# Editing an antibody against SecB

A lone arginine sat on a loop at one edge of this binding site, which was otherwise built from strands and helices rich in glutamate and lysine. The target was the preprotein translocase subunit SecB from Eubacteriales, and the binder was an antibody Fv. Nothing was measured: every structure and outcome here came from a prediction model.

Target: MKLDKKHYHSIQLKKIQLISLKSTYNESNEGLEGNVPLSISLKNAGEVTDRNKGVCYLQVNIGSENKESELFNVEIVYKGFCESSVDISEKDLKFYLEVQSIPMLWAYARESINNIIVKMGLPPIILPAVNINEIIGEIIREDKMKED

Starting antibody: VH: DVQLQESGPSLVKPSQTLSLTCSVTGDSDSRFWISWIRKFPGNRLEYMGYVFDDDDTYYNPSLKSRISITRDTSKNQYYLDLNSVTTEDTATYYCANYGLDYWGQGTLVTVSA VL: DIVLTQSPATLSVTPGNSVSLSCRASQSVDFKLHWYQQKSHESPRLLIKAALFPESGIPSRFSGSGSGTDFTLSINSVETEDFGMYFCQQSESDPRTFGGGTKLEIK

Modelled complex:
Amino acid sequence: MKLDKKHYHSIQLKKIQLISLKSTYNESNEGLEGNVPLSISLKNAGEVTDRNKGVCYLQVNIGSENKESELFNVEIVYKGFCESSVDISEKDLKFYLEVQSIPMLWAYARESINNIIVKMGLPPIILPAVNINEIIGEIIREDKMKED
Amino acid sequence: DVQLQESGPSLVKPSQTLSLTCSVTGDSDSRFWISWIRKFPGNRLEYMGYVFDDDDTYYNPSLKSRISITRDTSKNQYYLDLNSVTTEDTATYYCANYGLDYWGQGTLVTVSA
Amino acid sequence: DIVLTQSPATLSVTPGNSVSLSCRASQSVDFKLHWYQQKSHESPRLLIKAALFPESGIPSRFSGSGSGTDFTLSINSVETEDFGMYFCQQSESDPRTFGGGTKLEIK
């Protein structure tokens, strides 16, 4: 399929900025991680800043469910600057930004985290694909609960 | 980059209308969503309201019907009018974008007889 | 209106030490709580957006935490340029409201 303008969404990510990166490697915990699963958590936000413009944020944290045997921890925050090419209401733009902050920034966070983990001397970790529809559904349900 | 600048009188008499202008420069877009905020002596901040580029407005109920926020797209200027002022309206007045990410430098308005 | 209560009102600190500033909302604002710095004769400067997210160019010594009703701005190893007023602001509900501020001053 050849991409042209009819395939582009009216809201586009115009700039991406890594605004925070914190990583630790706990050498004293080498060989102690055992079968402790990785813990992956996300926090996101979307905020309207101006006419047809807004920002979205994604924080990803990866580490161990057991902090005492944690071999590594990475926390990364990306900020995206978004702009709509067509006029959009504040309410609709806010909802789009809050819903789309995860999928828009997730791929960048995954790549960065993998690179950091490899630099720690660890095997590459391919972060899981996320069910975007399920995440969007949770965001919608949470917003409705707050409005109640 | 977008820059905001407040202008207007620094002294207003009680019962008069306080009128301020926010001028927007530094970007090619001439349509903005603008907020007005004021800071009282004693460091209390109050969000006053906003105007959208289609002239939709929001006003803080604390200002009742005394406030009006308007715009002139041909001049890329946004206006604050506050009617029937008293000494309690003495404050530094700021304009900012809708999201309050960037602010003008502020202008002190003193209301005194 | 959602009331934001900041504490302490004044915080005296020796440069190099770390501090935490508190903001408590009268009802949940989820993550829609923002932190501003205002130095003498300057406009407010956005530090932390949506409780957790530092703005571009903000020194790494600034961090935010919390959600719902209890929020904290932390400053690790305070520097002399950090002294001034700090305000929290919520955008969950109109009118948007500000806390009363915390003055950070040299001890």

Numbering is sequential along each chain. Antibody residues are marked heavy or light, and all others belong to SecB. At the start, the heavy chain surrounded that arginine, Arg51, and its neighbours Val48 to Asp50. The light chain covered the strand surface around Tyr57 and reached the helix residues Glu98 and Lys146. Each mutant was made from, and compared with, the best design so far.

## Heavy Y98F and light E92R

Heavy Tyr98, in CDR-H3, packed against Val48 and Glu90 and hydrogen-bonded to the latter. Light Glu92, in CDR-L3, had no steady contact. Computed binding went up, and both edits were kept.

Heavy Phe98 retained the packing and formed a backbone hydrogen bond with Thr49, so the hydroxyl seemed dispensable. Light Arg92 only grazed Lys146, but a positive charge may have suited the nearby acidic residues. Neither edit was tested alone.

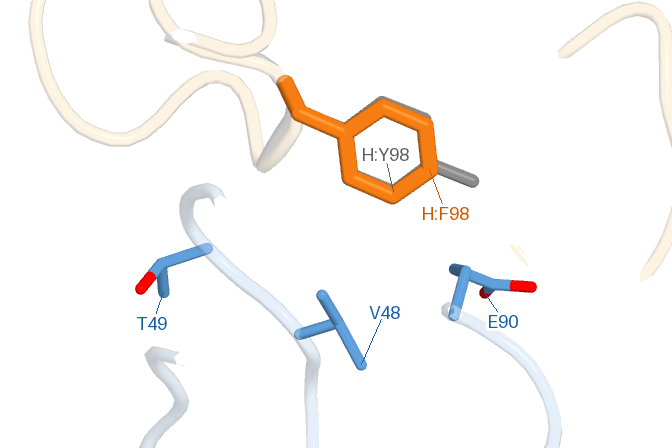
Heavy Y98F beside Val48, Thr49 and Glu90, with the old side chain gray, the new one orange and target residues blue. Only one of the repeated predictions is pictured each time, with dashes for its possible hydrogen bonds; only those that persist from model to model count as bonds in the text.

## Heavy N97Y and light E55I

Heavy Asn97 hydrogen-bonded to Asp50 and the Thr49 backbone, while light Glu55 bonded to Tyr57 and formed a salt bridge with Lys79. The pair was predicted to be strongly deleterious.

No reliable pose emerged. Isoleucine cannot pair with a lysine, and tyrosine may have been too bulky for the asparagine's place.

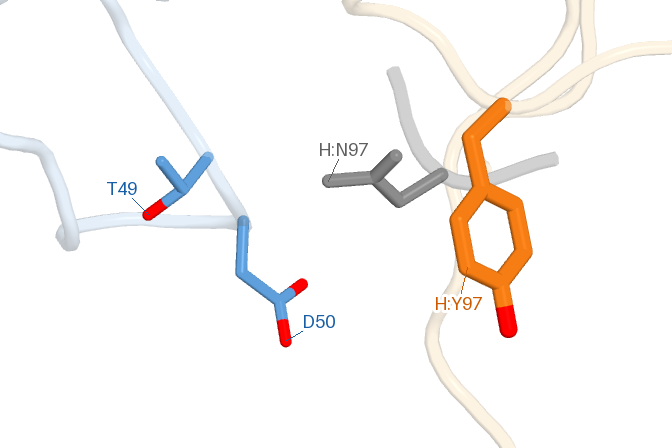
Heavy N97Y with Thr49 and Asp50.

## Heavy W33Y and F52Y

Heavy Trp33, in CDR-H1, lay against Val48, Asp50, Arg51 and Glu90, whereas heavy Phe52, in CDR-H2, only brushed Glu90. Predicted binding was greatly reduced.

Both tyrosines settled on Arg51, which lost its bonds to heavy Asp29 and Arg31. Giving up the broad indole contact while rearranging this loop's partners may have been costly.

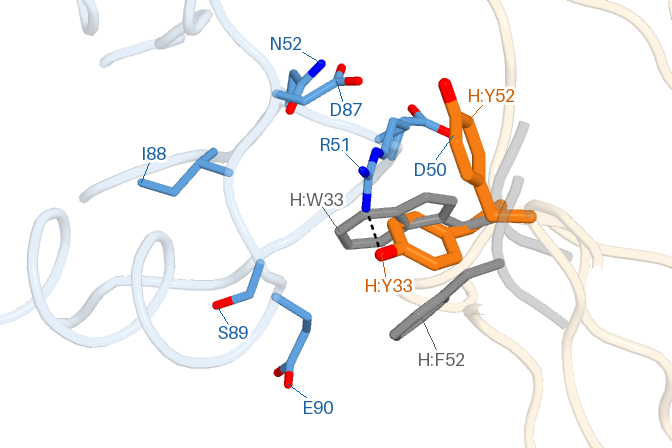
Heavy W33Y and F52Y near Asp50, Arg51 and Glu90.

## Heavy D29E, F52Y and D53E

Heavy Asp29 and Asp53 each formed a salt bridge with Arg51, and heavy Phe52 lightly touched Glu90. Computed binding fell sharply.

Heavy Tyr52 packed on Arg51, but neither glutamate found a steady partner. The charges were unchanged, so the extra methylene groups probably misplaced them.

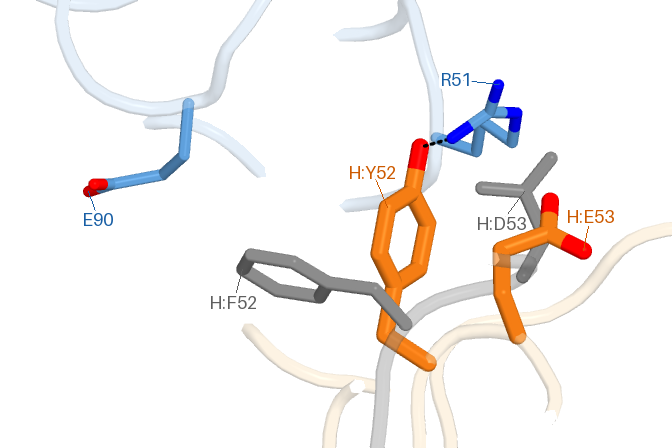
Heavy D53E and F52Y with Arg51 and Glu90.

## Light D30G and K32S

In CDR-L1, light Asp30 paired with Lys146, and light Lys32 with Glu47 and Glu98. These edits were expected to enhance affinity and were carried forward.

Light Ser32 hydrogen-bonded to Glu47 and Lys94, while light Gly30 hardly touched Lys146. Light Arg96 gained a salt bridge to Glu90 and light Ala50 packed on Tyr57, although some heavy-chain bonds to Asp50 and Arg51 disappeared. Smaller side chains may have let the light chain settle better, and serine can bond to acids and bases alike.

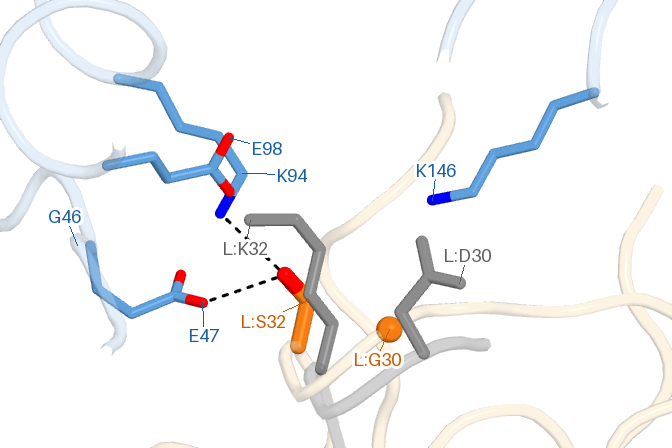
Light K32S and D30G among Glu47, Lys94, Glu98 and Lys146.

## Heavy F98Y with light F31Y and R92E

Heavy Phe98 rested on Val48 and Glu90, light Phe31 rested on Lys43, and light Arg92 now paired with Glu98. The mutant was predicted to bind far more weakly.

It could not be placed with confidence. Putting an acid back near Glu98 was a plausible cause, though the two added hydroxyls could also have contributed.

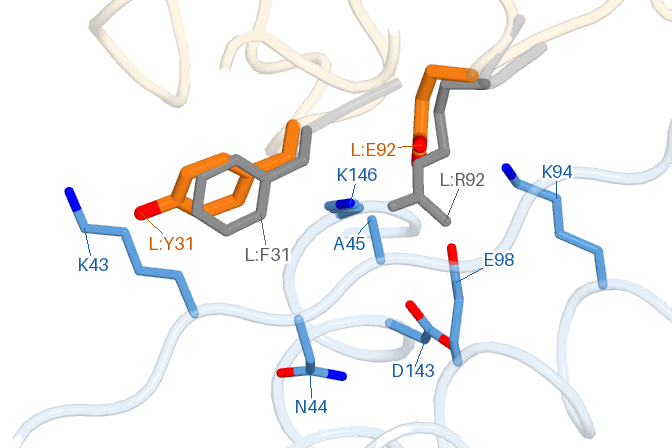
Light F31Y and R92E, overlaid on the earlier pose, near Lys43, Glu98 and Lys146.

## Heavy W33Y and light R92E

Heavy Trp33 still spanned Val48, Asp50, Arg51 and Glu90, and light Arg92 bridged to Glu98. Predicted binding dropped steeply.

The binding mode was again uncertain. Sharing light R92E with the previous mutant made charge repulsion a stronger suspect, without isolating it.

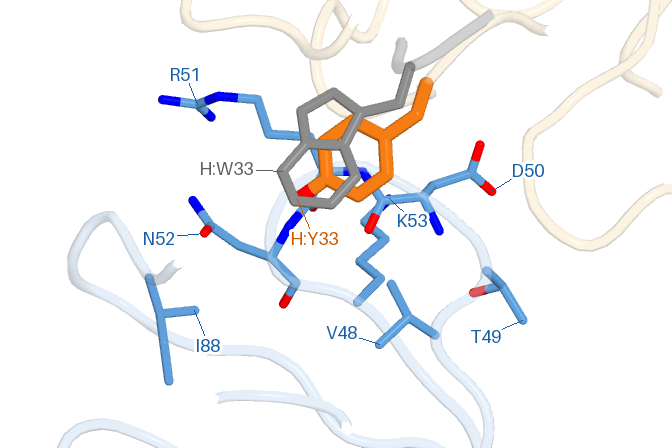
Heavy W33Y, overlaid on the earlier pose, beside Val48, Asp50 and Arg51.

## Heavy N97Q and light L52P

Heavy Asn97 hydrogen-bonded to the Thr49 backbone, and light Leu52, in CDR-L2, packed on Lys43. The edits were expected to reduce affinity greatly.

Heavy Gln97 touched Thr49 and Asp50 but made no hydrogen bond, perhaps because its amide reached too far. Light Pro52 merely grazed Gln59, and its rigid ring may have reshaped the loop, since light Phe53 shifted off Ile19.

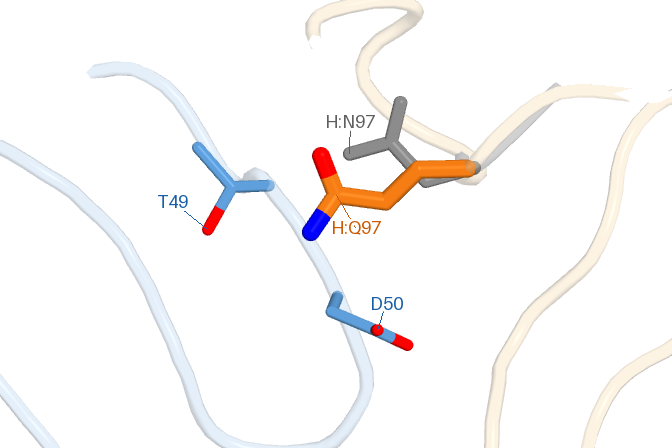
Heavy N97Q with Thr49 and Asp50.

## Heavy W33Y and F98Y with light R92E

Heavy Trp33 and Phe98 shared the surface of Val48 and Glu90, while light Arg92 paired with Glu98. Computed binding went far down.

No dependable pose was found. Light R92E was again the common thread, consistent with a preference for positive charge there.

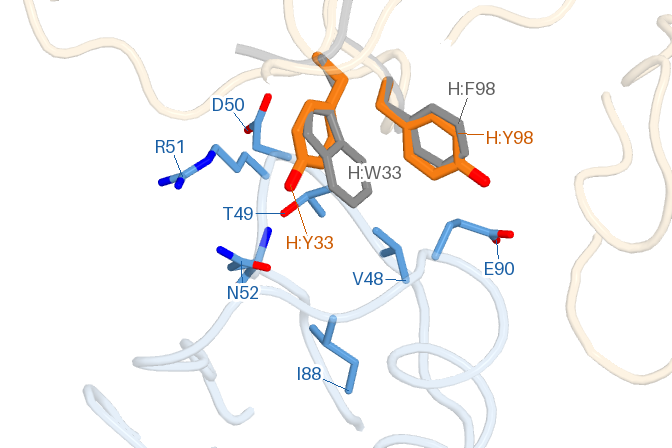
Heavy W33Y and F98Y, overlaid on the earlier pose, near Val48, Arg51 and Glu90.

## Heavy G99S and Y102F

Heavy Gly99 made a backbone-to-backbone hydrogen bond with Thr49, and heavy Tyr102 hydrogen-bonded to Asp50. Together the edits were predicted to be highly deleterious.

The complex was too uncertain to read. Serine may have crowded the close backbone approach, and phenylalanine lacked the hydroxyl for Asp50.

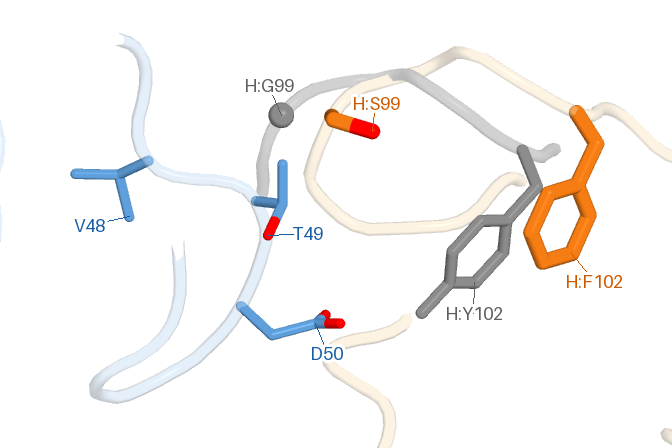
Heavy G99S and Y102F with Val48, Thr49 and Asp50.

## Light G30E and F53Y

Light Gly30 just reached Lys146, and light Phe53 covered Ile19, Tyr57, Gln59 and Val77. Predicted binding was essentially unchanged, so neither edit was kept.

Light Tyr53 preserved the packing and added a hydrogen bond to Gln59. Light Glu30 paired with Lys146 but sat near Glu98 and Asp143, so attraction and repulsion may have cancelled.

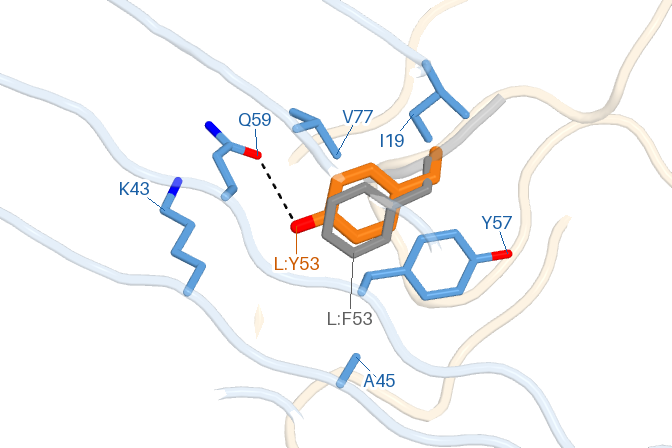
Light F53Y among Ile19, Tyr57, Gln59 and Val77.

## Heavy F98H and G99P

Heavy Phe98 packed on Val48 and Glu90, next to heavy Gly99 and its backbone bond to Thr49. A large loss of affinity was predicted.

The model gave no trustworthy pose. Proline has no backbone NH and restricts loop shape, and histidine is probably a poorer partner for valine.

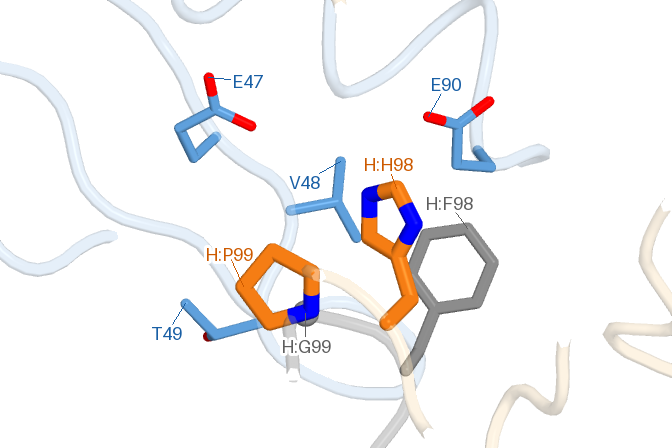
Heavy F98H and G99P near Val48, Thr49 and Glu90.

## Heavy W33Y and I34P with light F31Y

Heavy Trp33 contacted Val48, Asp50, Arg51 and Glu90, heavy Ile34 had no steady contact, and light Phe31 lay on Lys43. Predicted binding improved, and all three edits were retained.

Heavy Tyr33 packed only on Arg51, joined by heavy Phe52, and heavy Phe98 extended onto Thr49. Light Tyr31 stayed on Lys43. The contacts did not readily explain the gain. Heavy Pro34 stayed off the target but may have shaped CDR-H1 to suit a tyrosine that had fared badly in other combinations.

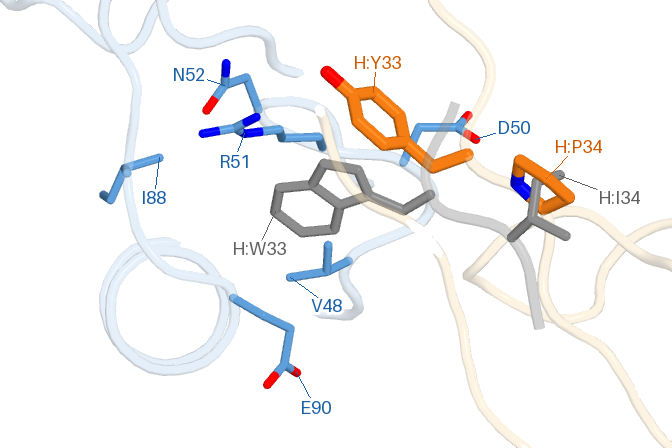
Heavy W33Y and I34P near Val48, Arg51 and Glu90.

## Light K49R, S91E and R96Q

Light Lys49, a framework residue, packed on Glu47. Light Ser91 hydrogen-bonded to the same glutamate, and light Arg96 paired with Glu90. Computed binding declined severely.

No pose was well supported. Placing an acid beside Glu47 while removing the partner of Glu90 probably spoiled the charge match.

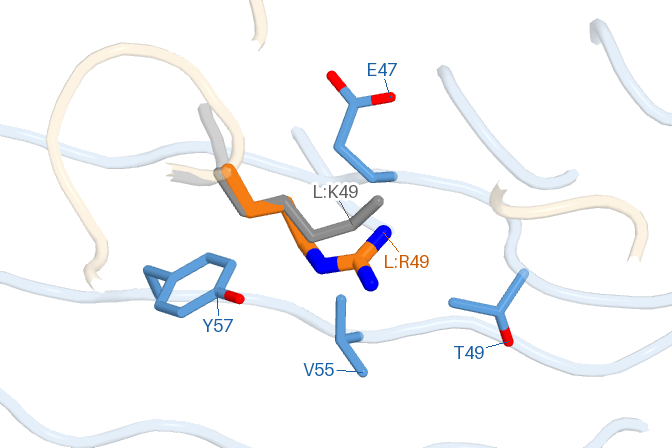
Light K49R, overlaid on the earlier pose, with Glu47, Val55 and Tyr57.

## Heavy F52Y and D53S with light P54L

Heavy Phe52 and Asp53 both packed on Arg51, the aspartate also forming a salt bridge. Light Pro54 had no steady contact. The set was predicted to be neutral and was not kept.

Heavy Ser53 lost the salt bridge, but heavy Tyr52 spread across Val48, Arg51, Ser89 and Glu90 and bonded to the backbones of Asn52 and Ile88. These gains may have offset the loss. Light Leu54 only skimmed Ile19.

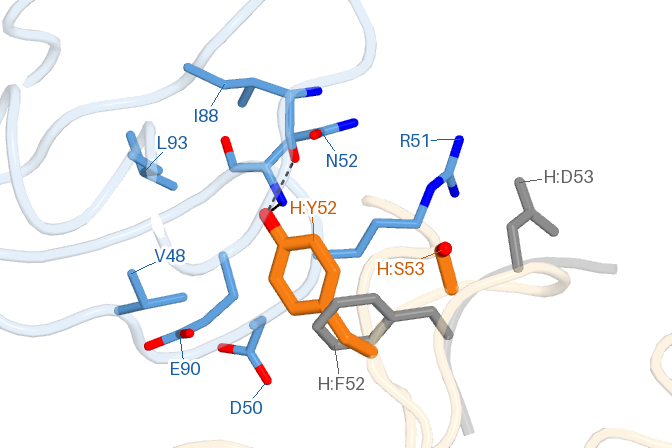
Heavy F52Y and D53S near Val48, Arg51, Ile88 and Glu90.

## Heavy D53L and light F53V

Heavy Asp53 paired with Arg51, and light Phe53 lay across Ile19, Tyr57, Gln59 and Val77. The mutant was expected to lose much of its affinity.

Its placement was unresolved. Leucine offered the arginine no polar partner, and valine was probably too small to cover the strand surface.

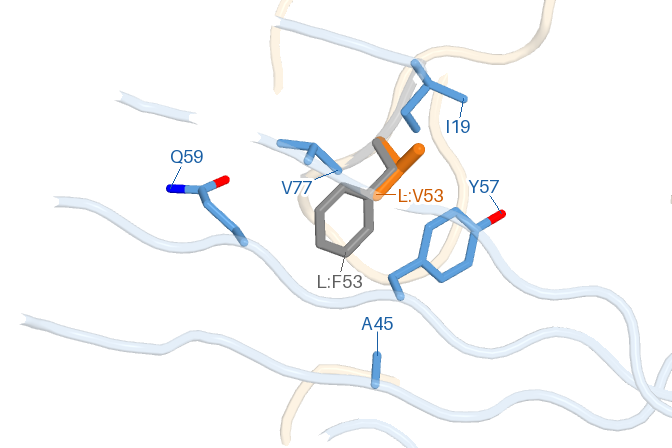
Light F53V, overlaid on the earlier pose, with Ile19, Tyr57, Gln59 and Val77.

## The best design

The best design carried heavy W33Y, I34P and Y98F with light D30G, F31Y, K32S and E92R. Its predicted binding was far better than that of the starting antibody, and its interface was modelled with confidence.

Final antibody: VH: DVQLQESGPSLVKPSQTLSLTCSVTGDSDSRFYPSWIRKFPGNRLEYMGYVFDDDDTYYNPSLKSRISITRDTSKNQYYLDLNSVTTEDTATYYCANFGLDYWGQGTLVTVSA VL: DIVLTQSPATLSVTPGNSVSLSCRASQSVGYSLHWYQQKSHESPRLLIKAALFPESGIPSRFSGSGSGTDFTLSINSVETEDFGMYFCQQSRSDPRTFGGGTKLEIK

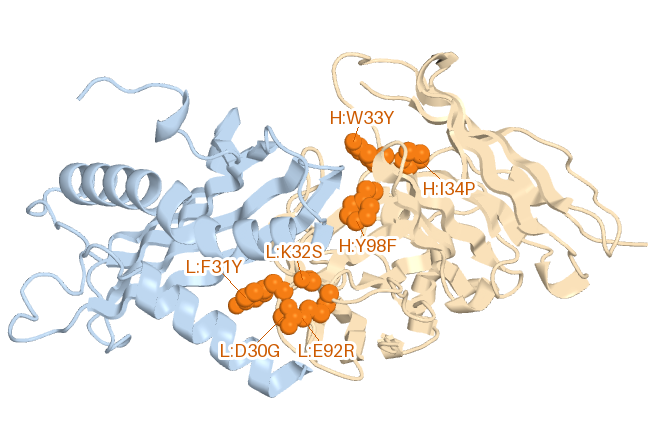
The final complex, with SecB pale blue, the antibody pale orange and the changed side chains as orange spheres.

## What SecB wants from a binder

Edits always came in groups, so preferences at single positions remain inferences. Around Arg51, the predictions favored aromatic rings at heavy 33 and 52 and a short acid at heavy 53, although serine was tolerated there alongside heavy Tyr52. Tyrosine at heavy 33 helped only in the mutant that also carried heavy Pro34 and light Tyr31. Along Val48 and Thr49, they favored heavy Asn97, Phe98 and Gly99, which combined ring packing with hydrogen bonds to the target backbone.

On the light chain, the predictions favored an aromatic ring at 53 over Ile19, Tyr57 and Val77, and small hydroxyl side chains at 32 and 91 beside Glu47. They also favored matched charges: light Glu55 for Lys79, light Arg96 for Glu90, and light Arg92 for Glu98 or, in the final model, Asp143. They argued against acids at light 91 and 92, longer acids around Arg51, anything larger at heavy 97 or 99, and a small side chain at light 53.